The target was ribosomal protein S27 from Methylocystaceae, with this sequence: MTPYSILILICSLSVSPSDCRPETAIDVVQGPKVASALQCGLMGQTTIAGVAIAPREGQEYMKIVCRRPA

The starting design was a minibinder of 77 residues: SLHELLNDLKEAAKKAKYESFEKNNGGRLKKLPQLPKYGKDYESFYLVIDPNGTKWIMVVIKTDDPNVPGWDLFKIS

This is the structural model for those sequences.
Amino acid sequence: MTPYSILILICSLSVSPSDCRPETAIDVVQGPKVASALQCGLMGQTTIAGVAIAPREGQEYMKIVCRRPA
Amino acid sequence: SLHELLNDLKEAAKKAKYESFEKNNGGRLKKLPQLPKYGKDYESFYLVIDPNGTKWIMVVIKTDDPNVPGWDLFKIS
Repeated sequence: MTPYSILILICSLSVSPSDCRPETAIDVVQGPKVASALQCGLMGQTTIAGVAIAPREGQEYMKIVCRRPA
Repeated sequence: SLHELLNDLKEAAKKAKYESFEKNNGGRLKKLPQLPKYGKDYESFYLVIDPNGTKWIMVVIKTDDPNVPGWDLFKIS
């Protein structure tokens, strides 16, 4: 069972990190599911390298979210 | 603003050395010094080199809300 999932958000630089959520994001990409919070950190960096959609430098940024299903 | 924060972090990254990078995380990262100007809203800052060699600034925000955990990454190369 892999209870954590990685969610990748692309947000405008005009949106603060605390307001960067799926409903405010320019794009939302579902990442892999992982067994632990530590693996979220490791898989987040690997996911950056593998993501086909990258934030536009100077206009956008990426939030890597580690979600535990309720 | 994020533009202001990013400019300050880019300057801090120029002064950083790579001699203490963590190599166990699928990439390399180095903790940047805390900037007191932003300490109320931000917990930590990192320079990240992903496996493709792309450089990012990573920001960890201060939050007690379990629904807002995450790492914010800004491409700089």

Every structure here was modelled, and every binding outcome was predicted from those models rather than measured.

The first trial made two substitutions in the binder, Leu6Gln and Asp72Glu. Leu6 only grazed the target's Leu13, while Asp72, on the binder's fifth strand, lay against target Pro17 and Tyr61 and formed a salt bridge with Lys63. The pair greatly weakened predicted affinity. The variant could not be placed reliably on the target, so its contacts offered no explanation.

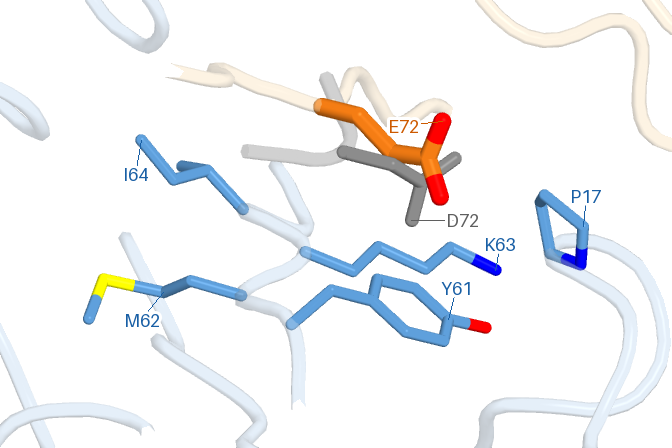
Asp72Glu is shown with the old side chain in gray, the new one in orange, and target residues including Pro17, Tyr61 and Lys63 in blue. The close-ups each come from a single predicted structure, whose polar contacts are dashed; some don't hold up in repeat predictions, and the text doesn't count them.

Next came Asn25Tyr and Tyr42Val, both in binder loops. Asn25 had brushed target Leu42 and Gln45, and Tyr42 had brushed target Pro17. Against the starting design, predicted binding was judged far worse. Again no dependable complex emerged, and such light contacts did not explain the loss.

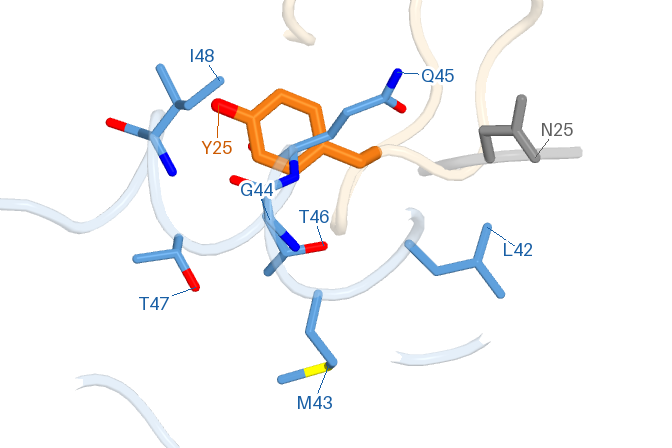
Asn25Tyr is laid onto the earlier design's pose, near target Leu42, Gln45 and Thr46.

The third trial combined Asp72Leu and Lys75Pro on the fifth strand. Asp72 held the salt bridge to target Lys63, and Lys75 scarcely reached target Glu57. Following these substitutions, predicted binding was enhanced, and both were carried forward. Leu72 rested on target Pro17, Tyr61 and Lys63, Pro75 settled against target Pro55 and Glu57, and binder Val68 gained target Ala37 and Cys66. The target's rings and the carbon stem of its lysine plausibly suited nonpolar partners, though neither substitution could take the credit alone.

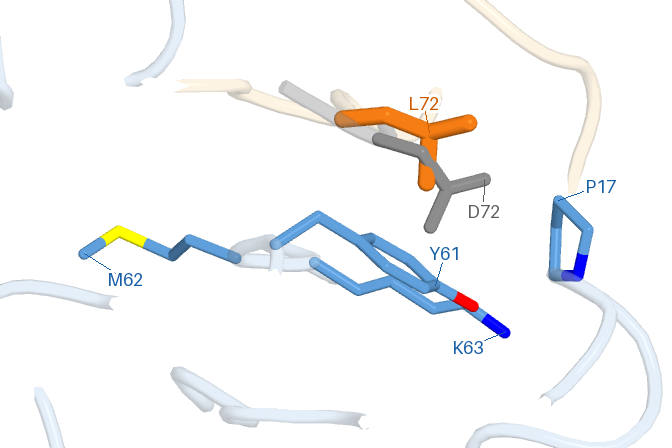
Asp72Leu is shown beside target Pro17, Tyr61 and Lys63.

The fourth trial tried His3Phe and Trp71Met. His3, in the binder's first helix, touched target Leu13, and Trp71, on the fifth strand, covered target Gly41, Gly44 and Ile64. The prediction suggested essentially unchanged binding, so neither was kept. Phe3 still met Leu13, and Met71 covered less surface but retained the backbone hydrogen bond to target Ile64, which may have been enough.

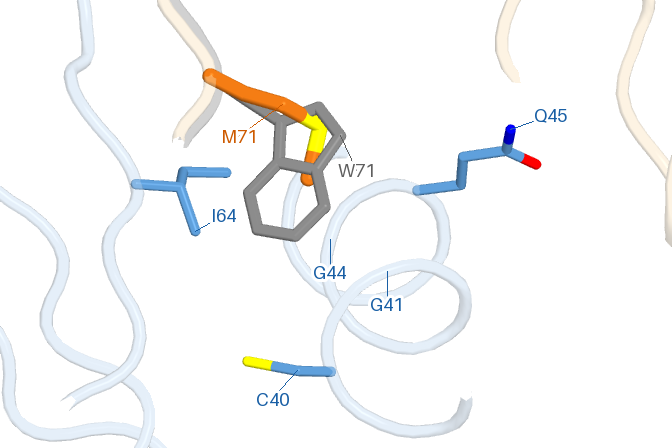
Trp71Met is shown near target Gly41, Gly44 and Ile64.

Then came Asn25Arg and Leu73Ala. Asn25 now skimmed target Thr46, while Leu73 lay on target Ile48, Met62 and Ile64. With these substitutions, predicted affinity stayed about where it was, and the design was left alone. Ala73 kept Ile48 and the backbone hydrogen bond to Met62, and binder Met58 moved onto target Ile48, perhaps compensating for the smaller side chain. Arg25 stayed at the margin.

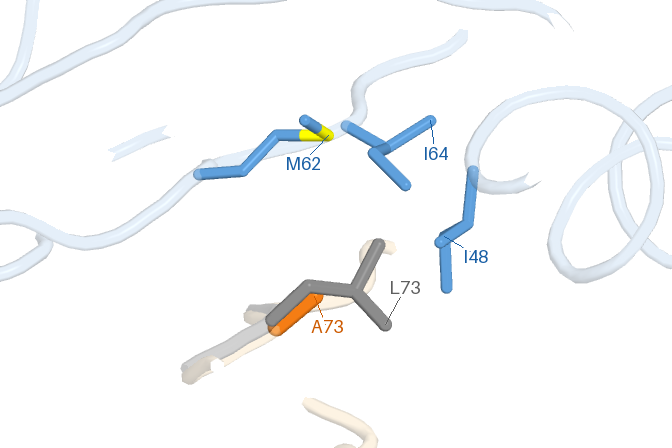
Leu73Ala is shown with target Ile48, Met62 and Ile64.

The sixth trial paired Asn67Phe with Trp71Gln. Asn67, in a loop, just reached target Ala37, and Trp71 sat over target Gly41, Gly44 and Ile64. The pair left expected affinity much as it was and was not adopted. Phe67 found little to touch. Gln71 kept the backbone bond to Ile64 and hydrogen bonded to the backbone of target Cys40, possibly offsetting the lost packing.

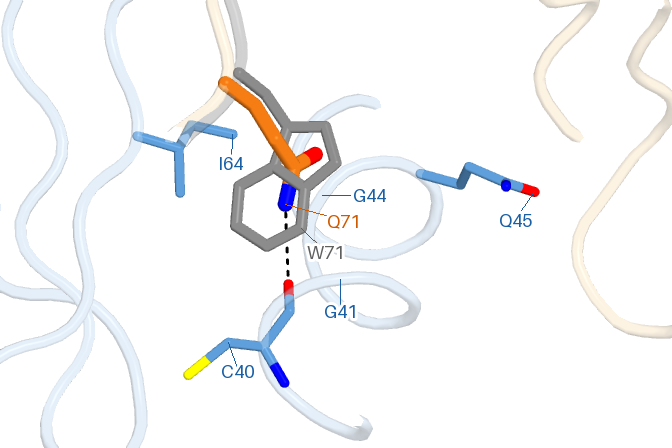
Trp71Gln is shown beside target Cys40, Gly41 and Ile64.

The seventh trial introduced Pro51Trp and Pro75Trp. Pro51, in a loop, touched target Ala49, and Pro75 touched target Pro55 and Glu57. Compared with the best design so far, modelled binding was far worse. No trustworthy complex remained to inspect, but exchanging compact, rigid prolines for bulky rings may have crowded the interface or disturbed the binder's shape.

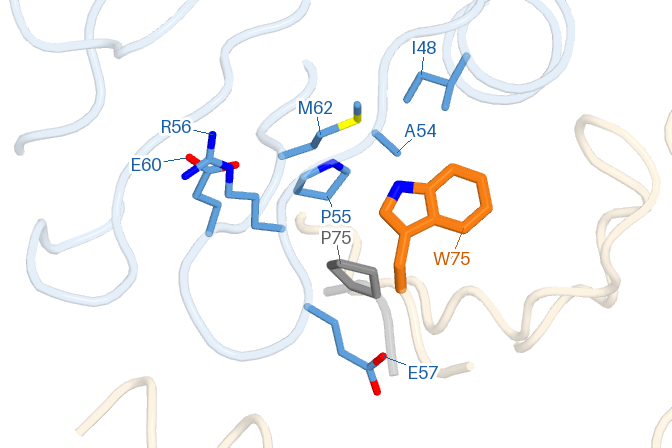
Pro75Trp is shown near target Pro55, Arg56 and Glu57.

The eighth trial joined His3Lys to Trp71Gln, altering the histidine on target Leu13 and the tryptophan on target Gly41, Gly44 and Ile64. Afterward, predicted binding was essentially unaltered, and neither was retained. Lys3 made no lasting contact, suggesting that the histidine contributed little. Gln71 hydrogen bonded to the backbone of target Gly41 and preserved the backbone bond to Ile64.

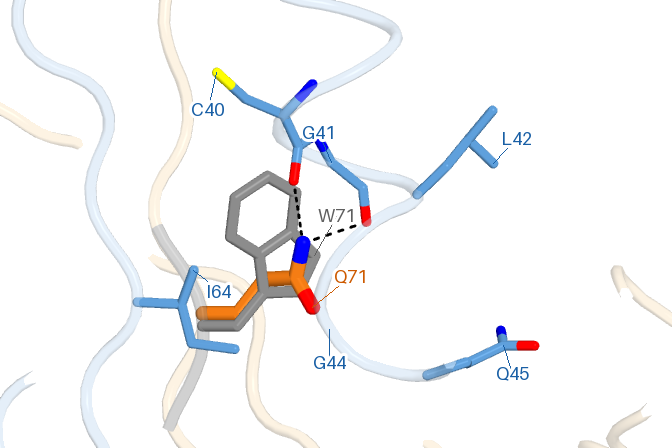
Trp71Gln is shown with target Gly41, Gly44 and Ile64.

The ninth trial made Gly27Ile, on the second strand, and Pro69Met, in a loop. Neither old residue touched the target consistently. The calculation suggested better binding, and both were carried forward. Ile27 reached target Gln45, while Met69 lay against target Tyr4, Ala37 and Cys66 and made a backbone hydrogen bond with Cys66. Nearby, binder Asn67 bonded to target Arg68, although binder Val68 lost its contacts. Filling unused surface at either site could explain the gain.

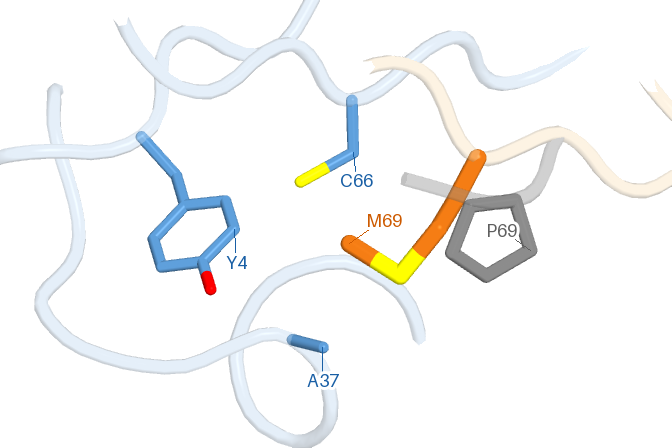
Pro69Met is shown by target Tyr4, Ala37 and Cys66, with the old binder laid onto the new pose.

The tenth trial combined Val48Thr with Met69Pro. Val48, on the third strand, had no stable target contact, and Met69 held target Tyr4, Ala37 and Cys66. With this pair, predicted affinity rose, and the variant became the best design so far. Thr48 hydrogen bonded to target Gln45, binder Asn24 and Ile27 gained target Leu42, and binder Asn25 gained target Met43. The contacts from binder positions 67 and 69 largely disappeared. Threonine offers a hydroxyl in roughly the shape of valine, and a closer fit to the target's helix probably outweighed those losses.

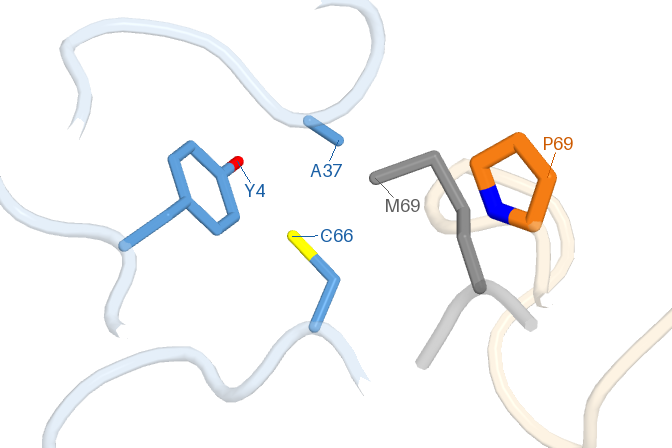
Met69Pro is shown by target Tyr4, Ala37 and Cys66.

The eleventh trial tested Asn24Lys and Trp71Gln. Asn24, on the first strand, touched target Leu42, and Trp71 now covered target Cys40, Gly41 and Ile64. The substitutions weakened predicted affinity and were dropped. Lys24 still touched Leu42 and Gln71 bonded to the backbone of target Ala37 and Gly41, but binder Asp50 lost target Ala49 and binder Val68 lost Ala37. Since glutamine had been tolerated earlier, either the lysine was costly or the tryptophan mattered more in this design.

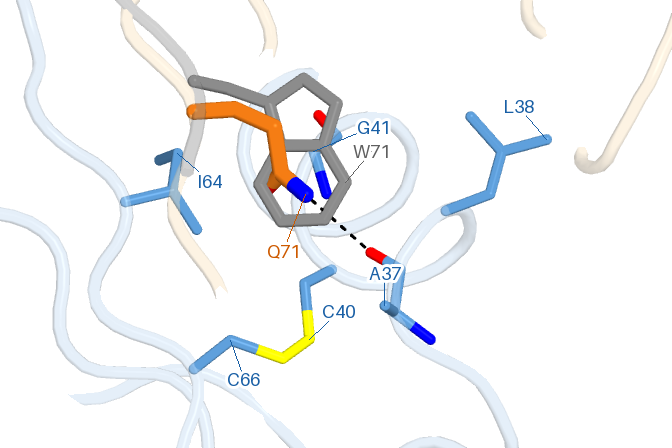
Trp71Gln is shown among target Ala37, Cys40, Gly41 and Ile64.

Trp71Leu and Pro75Asn followed, replacing the ring on target Cys40, Gly41 and Ile64 and the proline on target Pro55 and Glu57. Set against the best design so far, the variant was predicted to bind far worse. Leu71 kept Gly41 and the backbone bond to Ile64, while Asn75 only brushed Glu57. Losing packing at both ends of the strand was a likely cause.

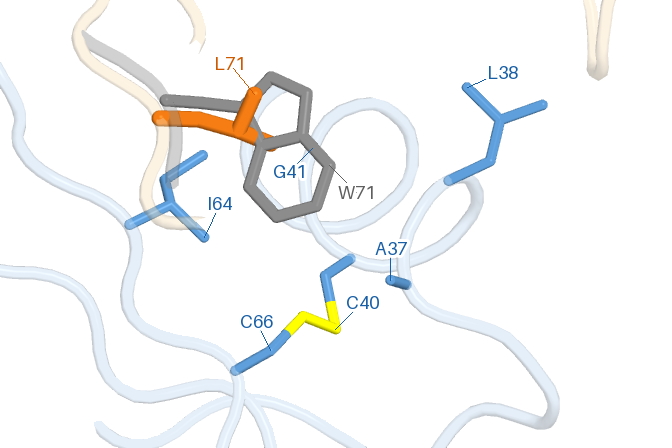
Trp71Leu is shown beside target Cys40, Gly41 and Ile64.

The thirteenth trial changed the same residues, with the same original contacts, through Trp71Gln and Pro75Lys. Following this, computed binding was reduced. Gln71 bonded to the backbone of target Gly41 but no longer covered Cys40, and Lys75 made only glancing contact with target Pro55 and Glu57. No salt bridge formed with that glutamate, so the lysine seemed to offer little in return for the proline's fit.

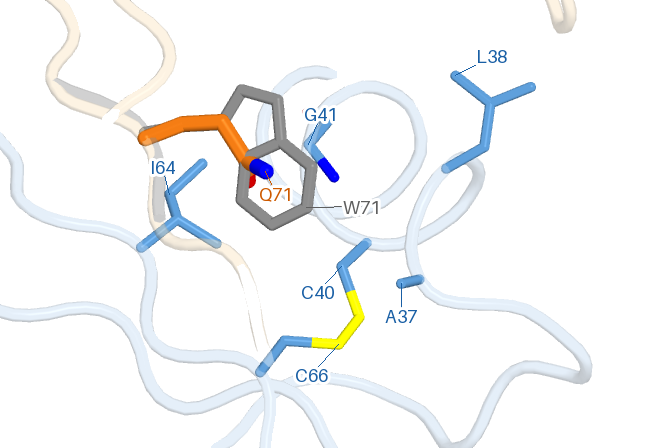
Trp71Gln is shown near target Cys40, Gly41 and Ile64.

The fourteenth trial made Asn52Asp and Phe74Met. Asn52, in a loop, hydrogen bonded to the backbone of target Ala49, and Phe74 lay against target Leu13 and Tyr61. Modelling suggested poorer binding. Asp52 lost its contact, perhaps because a charged aspartate side chain cannot donate a hydrogen bond as asparagine can. Met74 kept both neighbours, though the missing aromatic ring may also have counted.

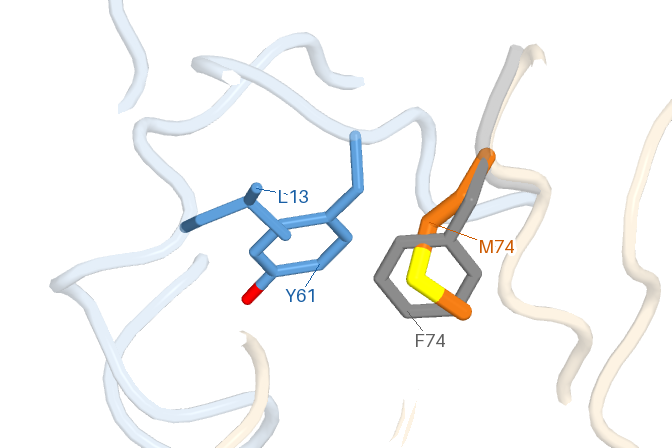
Phe74Met is shown with target Leu13 and Tyr61.

Next were Leu72Pro and Leu73Arg. Leu72 rested on target Pro17, Tyr61 and Lys63, and Leu73 on target Gln45, Met62 and Ile64. With these substitutions, predicted affinity fell sharply. Pro72 kept the same neighbours, and Arg73 hydrogen bonded to target Gly41 and Gln45 but stopped packing against Met62. Binder loops also let go of target Met43 and Ala49. Proline may have strained the middle of the strand, while arginine brought charge to a largely nonpolar patch.

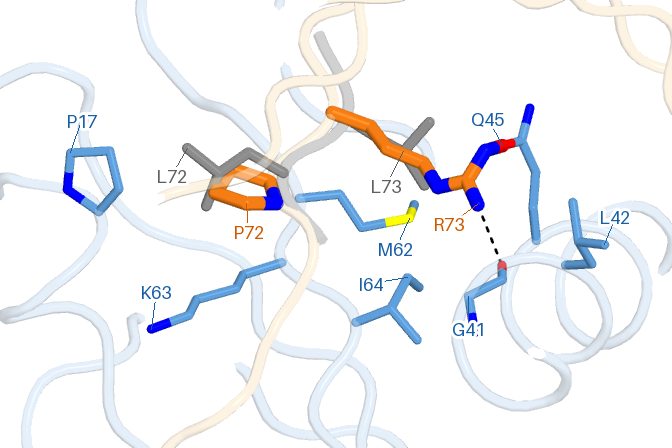
Leu73Arg and Leu72Pro are shown among target Pro17, Gly41, Gln45, Met62 and Lys63.

The sixteenth trial paired Trp56Tyr with Trp71Arg. Trp56, on the fourth strand, lay on target Pro55 and Met62, and Trp71 on target Cys40, Gly41 and Ile64. The pair lowered expected affinity. Tyr56 kept its partners, whereas Arg71 packed only against Gly41, though the backbone bond to Ile64 survived. Less nonpolar surface at either position could account for the decline.

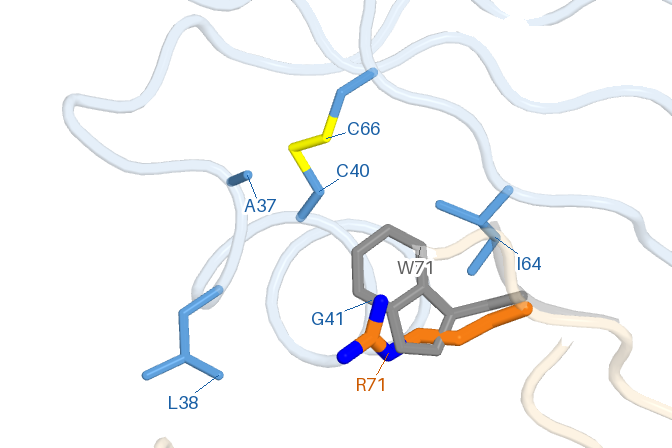
Trp71Arg is shown beside target Cys40, Gly41 and Ile64.

The seventeenth trial combined Trp71Gln and Leu73Phe. Both old residues touched target Ile64, with the tryptophan also on Cys40 and Gly41 and the leucine on Gln45 and Met62. Relative to the best design so far, predicted binding was judged far worse. Gln71 lost packing on Cys40 and Ile64, while Phe73 kept the leucine's partners and added Gly41. The larger ring may have shifted the fit, but the contacts did not explain so large a drop.

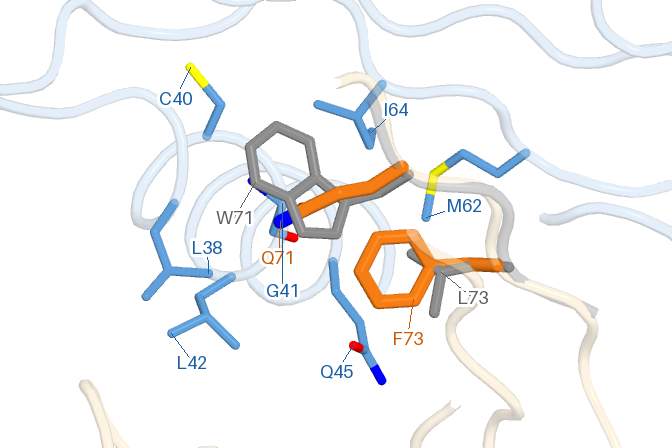
Trp71Gln and Leu73Phe are shown with target Cys40, Gly41, Gln45, Met62 and Ile64.

Then came Leu73Lys and Pro75Leu, at the leucine on target Gln45, Met62 and Ile64 and the proline on target Pro55 and Glu57. After these substitutions, modelled binding was reduced. Lys73 added hydrogen bonds to target Gly41 and Gln45, but Leu75 hardly reached the proline's partners, and binder Ile27 lost Gln45. Partly burying a charge and loosening the strand's end may have cost more than the new bonds returned.

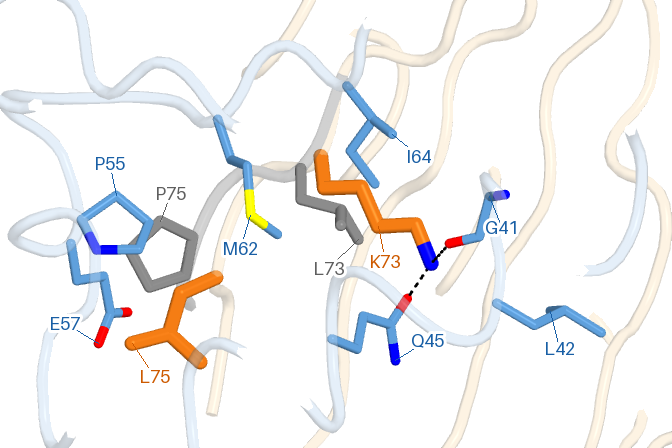
Leu73Lys and Pro75Leu are shown near target Gly41, Gln45, Pro55, Glu57 and Met62.

The nineteenth trial made Pro75Lys and Ser77Asn. Pro75 sat against target Pro55 and Glu57, and Ser77, at the binder's tail, grazed Glu57. The prediction pointed to poorer binding. Lys75 only skimmed target Ala54, Pro55 and Glu57, while Asn77 remained as peripheral as the serine, making loss of the proline the likelier cause.

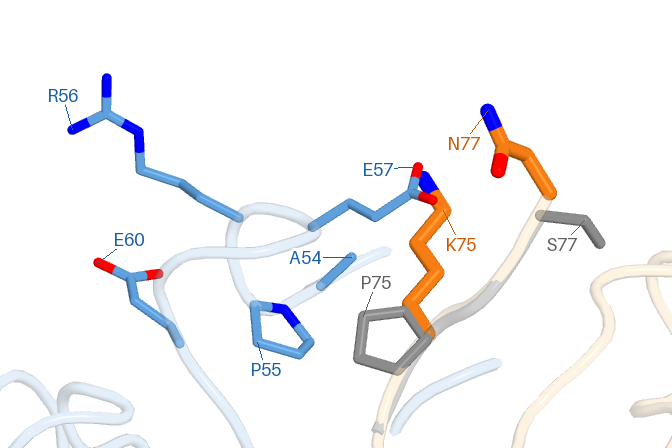
Pro75Lys and Ser77Asn are shown beside target Ala54, Pro55 and Glu57.

The best design overall came from the tenth trial and carried Gly27Ile, Val48Thr, Asp72Leu and Lys75Pro. It was predicted to bind far better than the start, with a confidently modelled interface, and had this sequence: SLHELLNDLKEAAKKAKYESFEKNNGIRLKKLPQLPKYGKDYESFYLTIDPNGTKWIMVVIKTDDPNVPGWLLFPIS

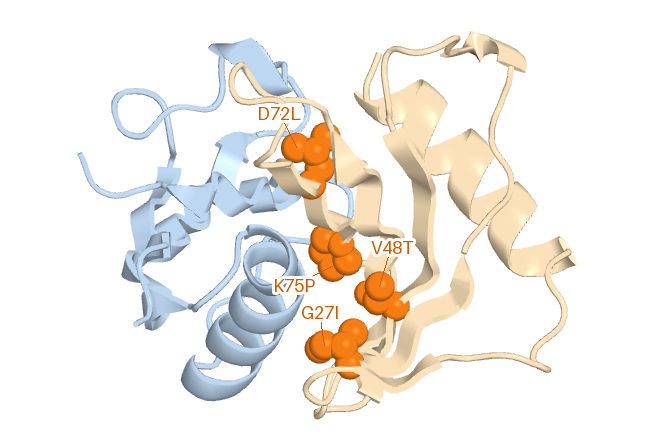
The whole final complex is shown with the target in pale blue, the binder in pale orange, and the side chains that differ from the start as orange spheres.

So what did this target want from a binder? The predictions favored a strand at binder positions 71 to 75, bonded backbone to backbone with target Met62 and Ile64 and lined with nonpolar side chains. That meant tryptophan at 71, leucines at 72 and 73, phenylalanine at 74 and proline at 75, with binder Trp56 alongside. An earlier design tolerated methionine or glutamine at 71 and alanine at 73, but every variant of the best design that replaced Trp71 was predicted to bind less well.

Around that strand, the predictions favored holding the target's helix with a nonpolar side chain at binder position 27, a small hydroxyl at 48 for target Gln45, and an amide at 52 for the backbone of target Ala49. They disfavored variants with charge or a large ring at binder position 73, proline at 72, or any tested replacement for Pro75, even when new hydrogen bonds appeared. Because the substitutions came in pairs, each preference for a single position remained an inference.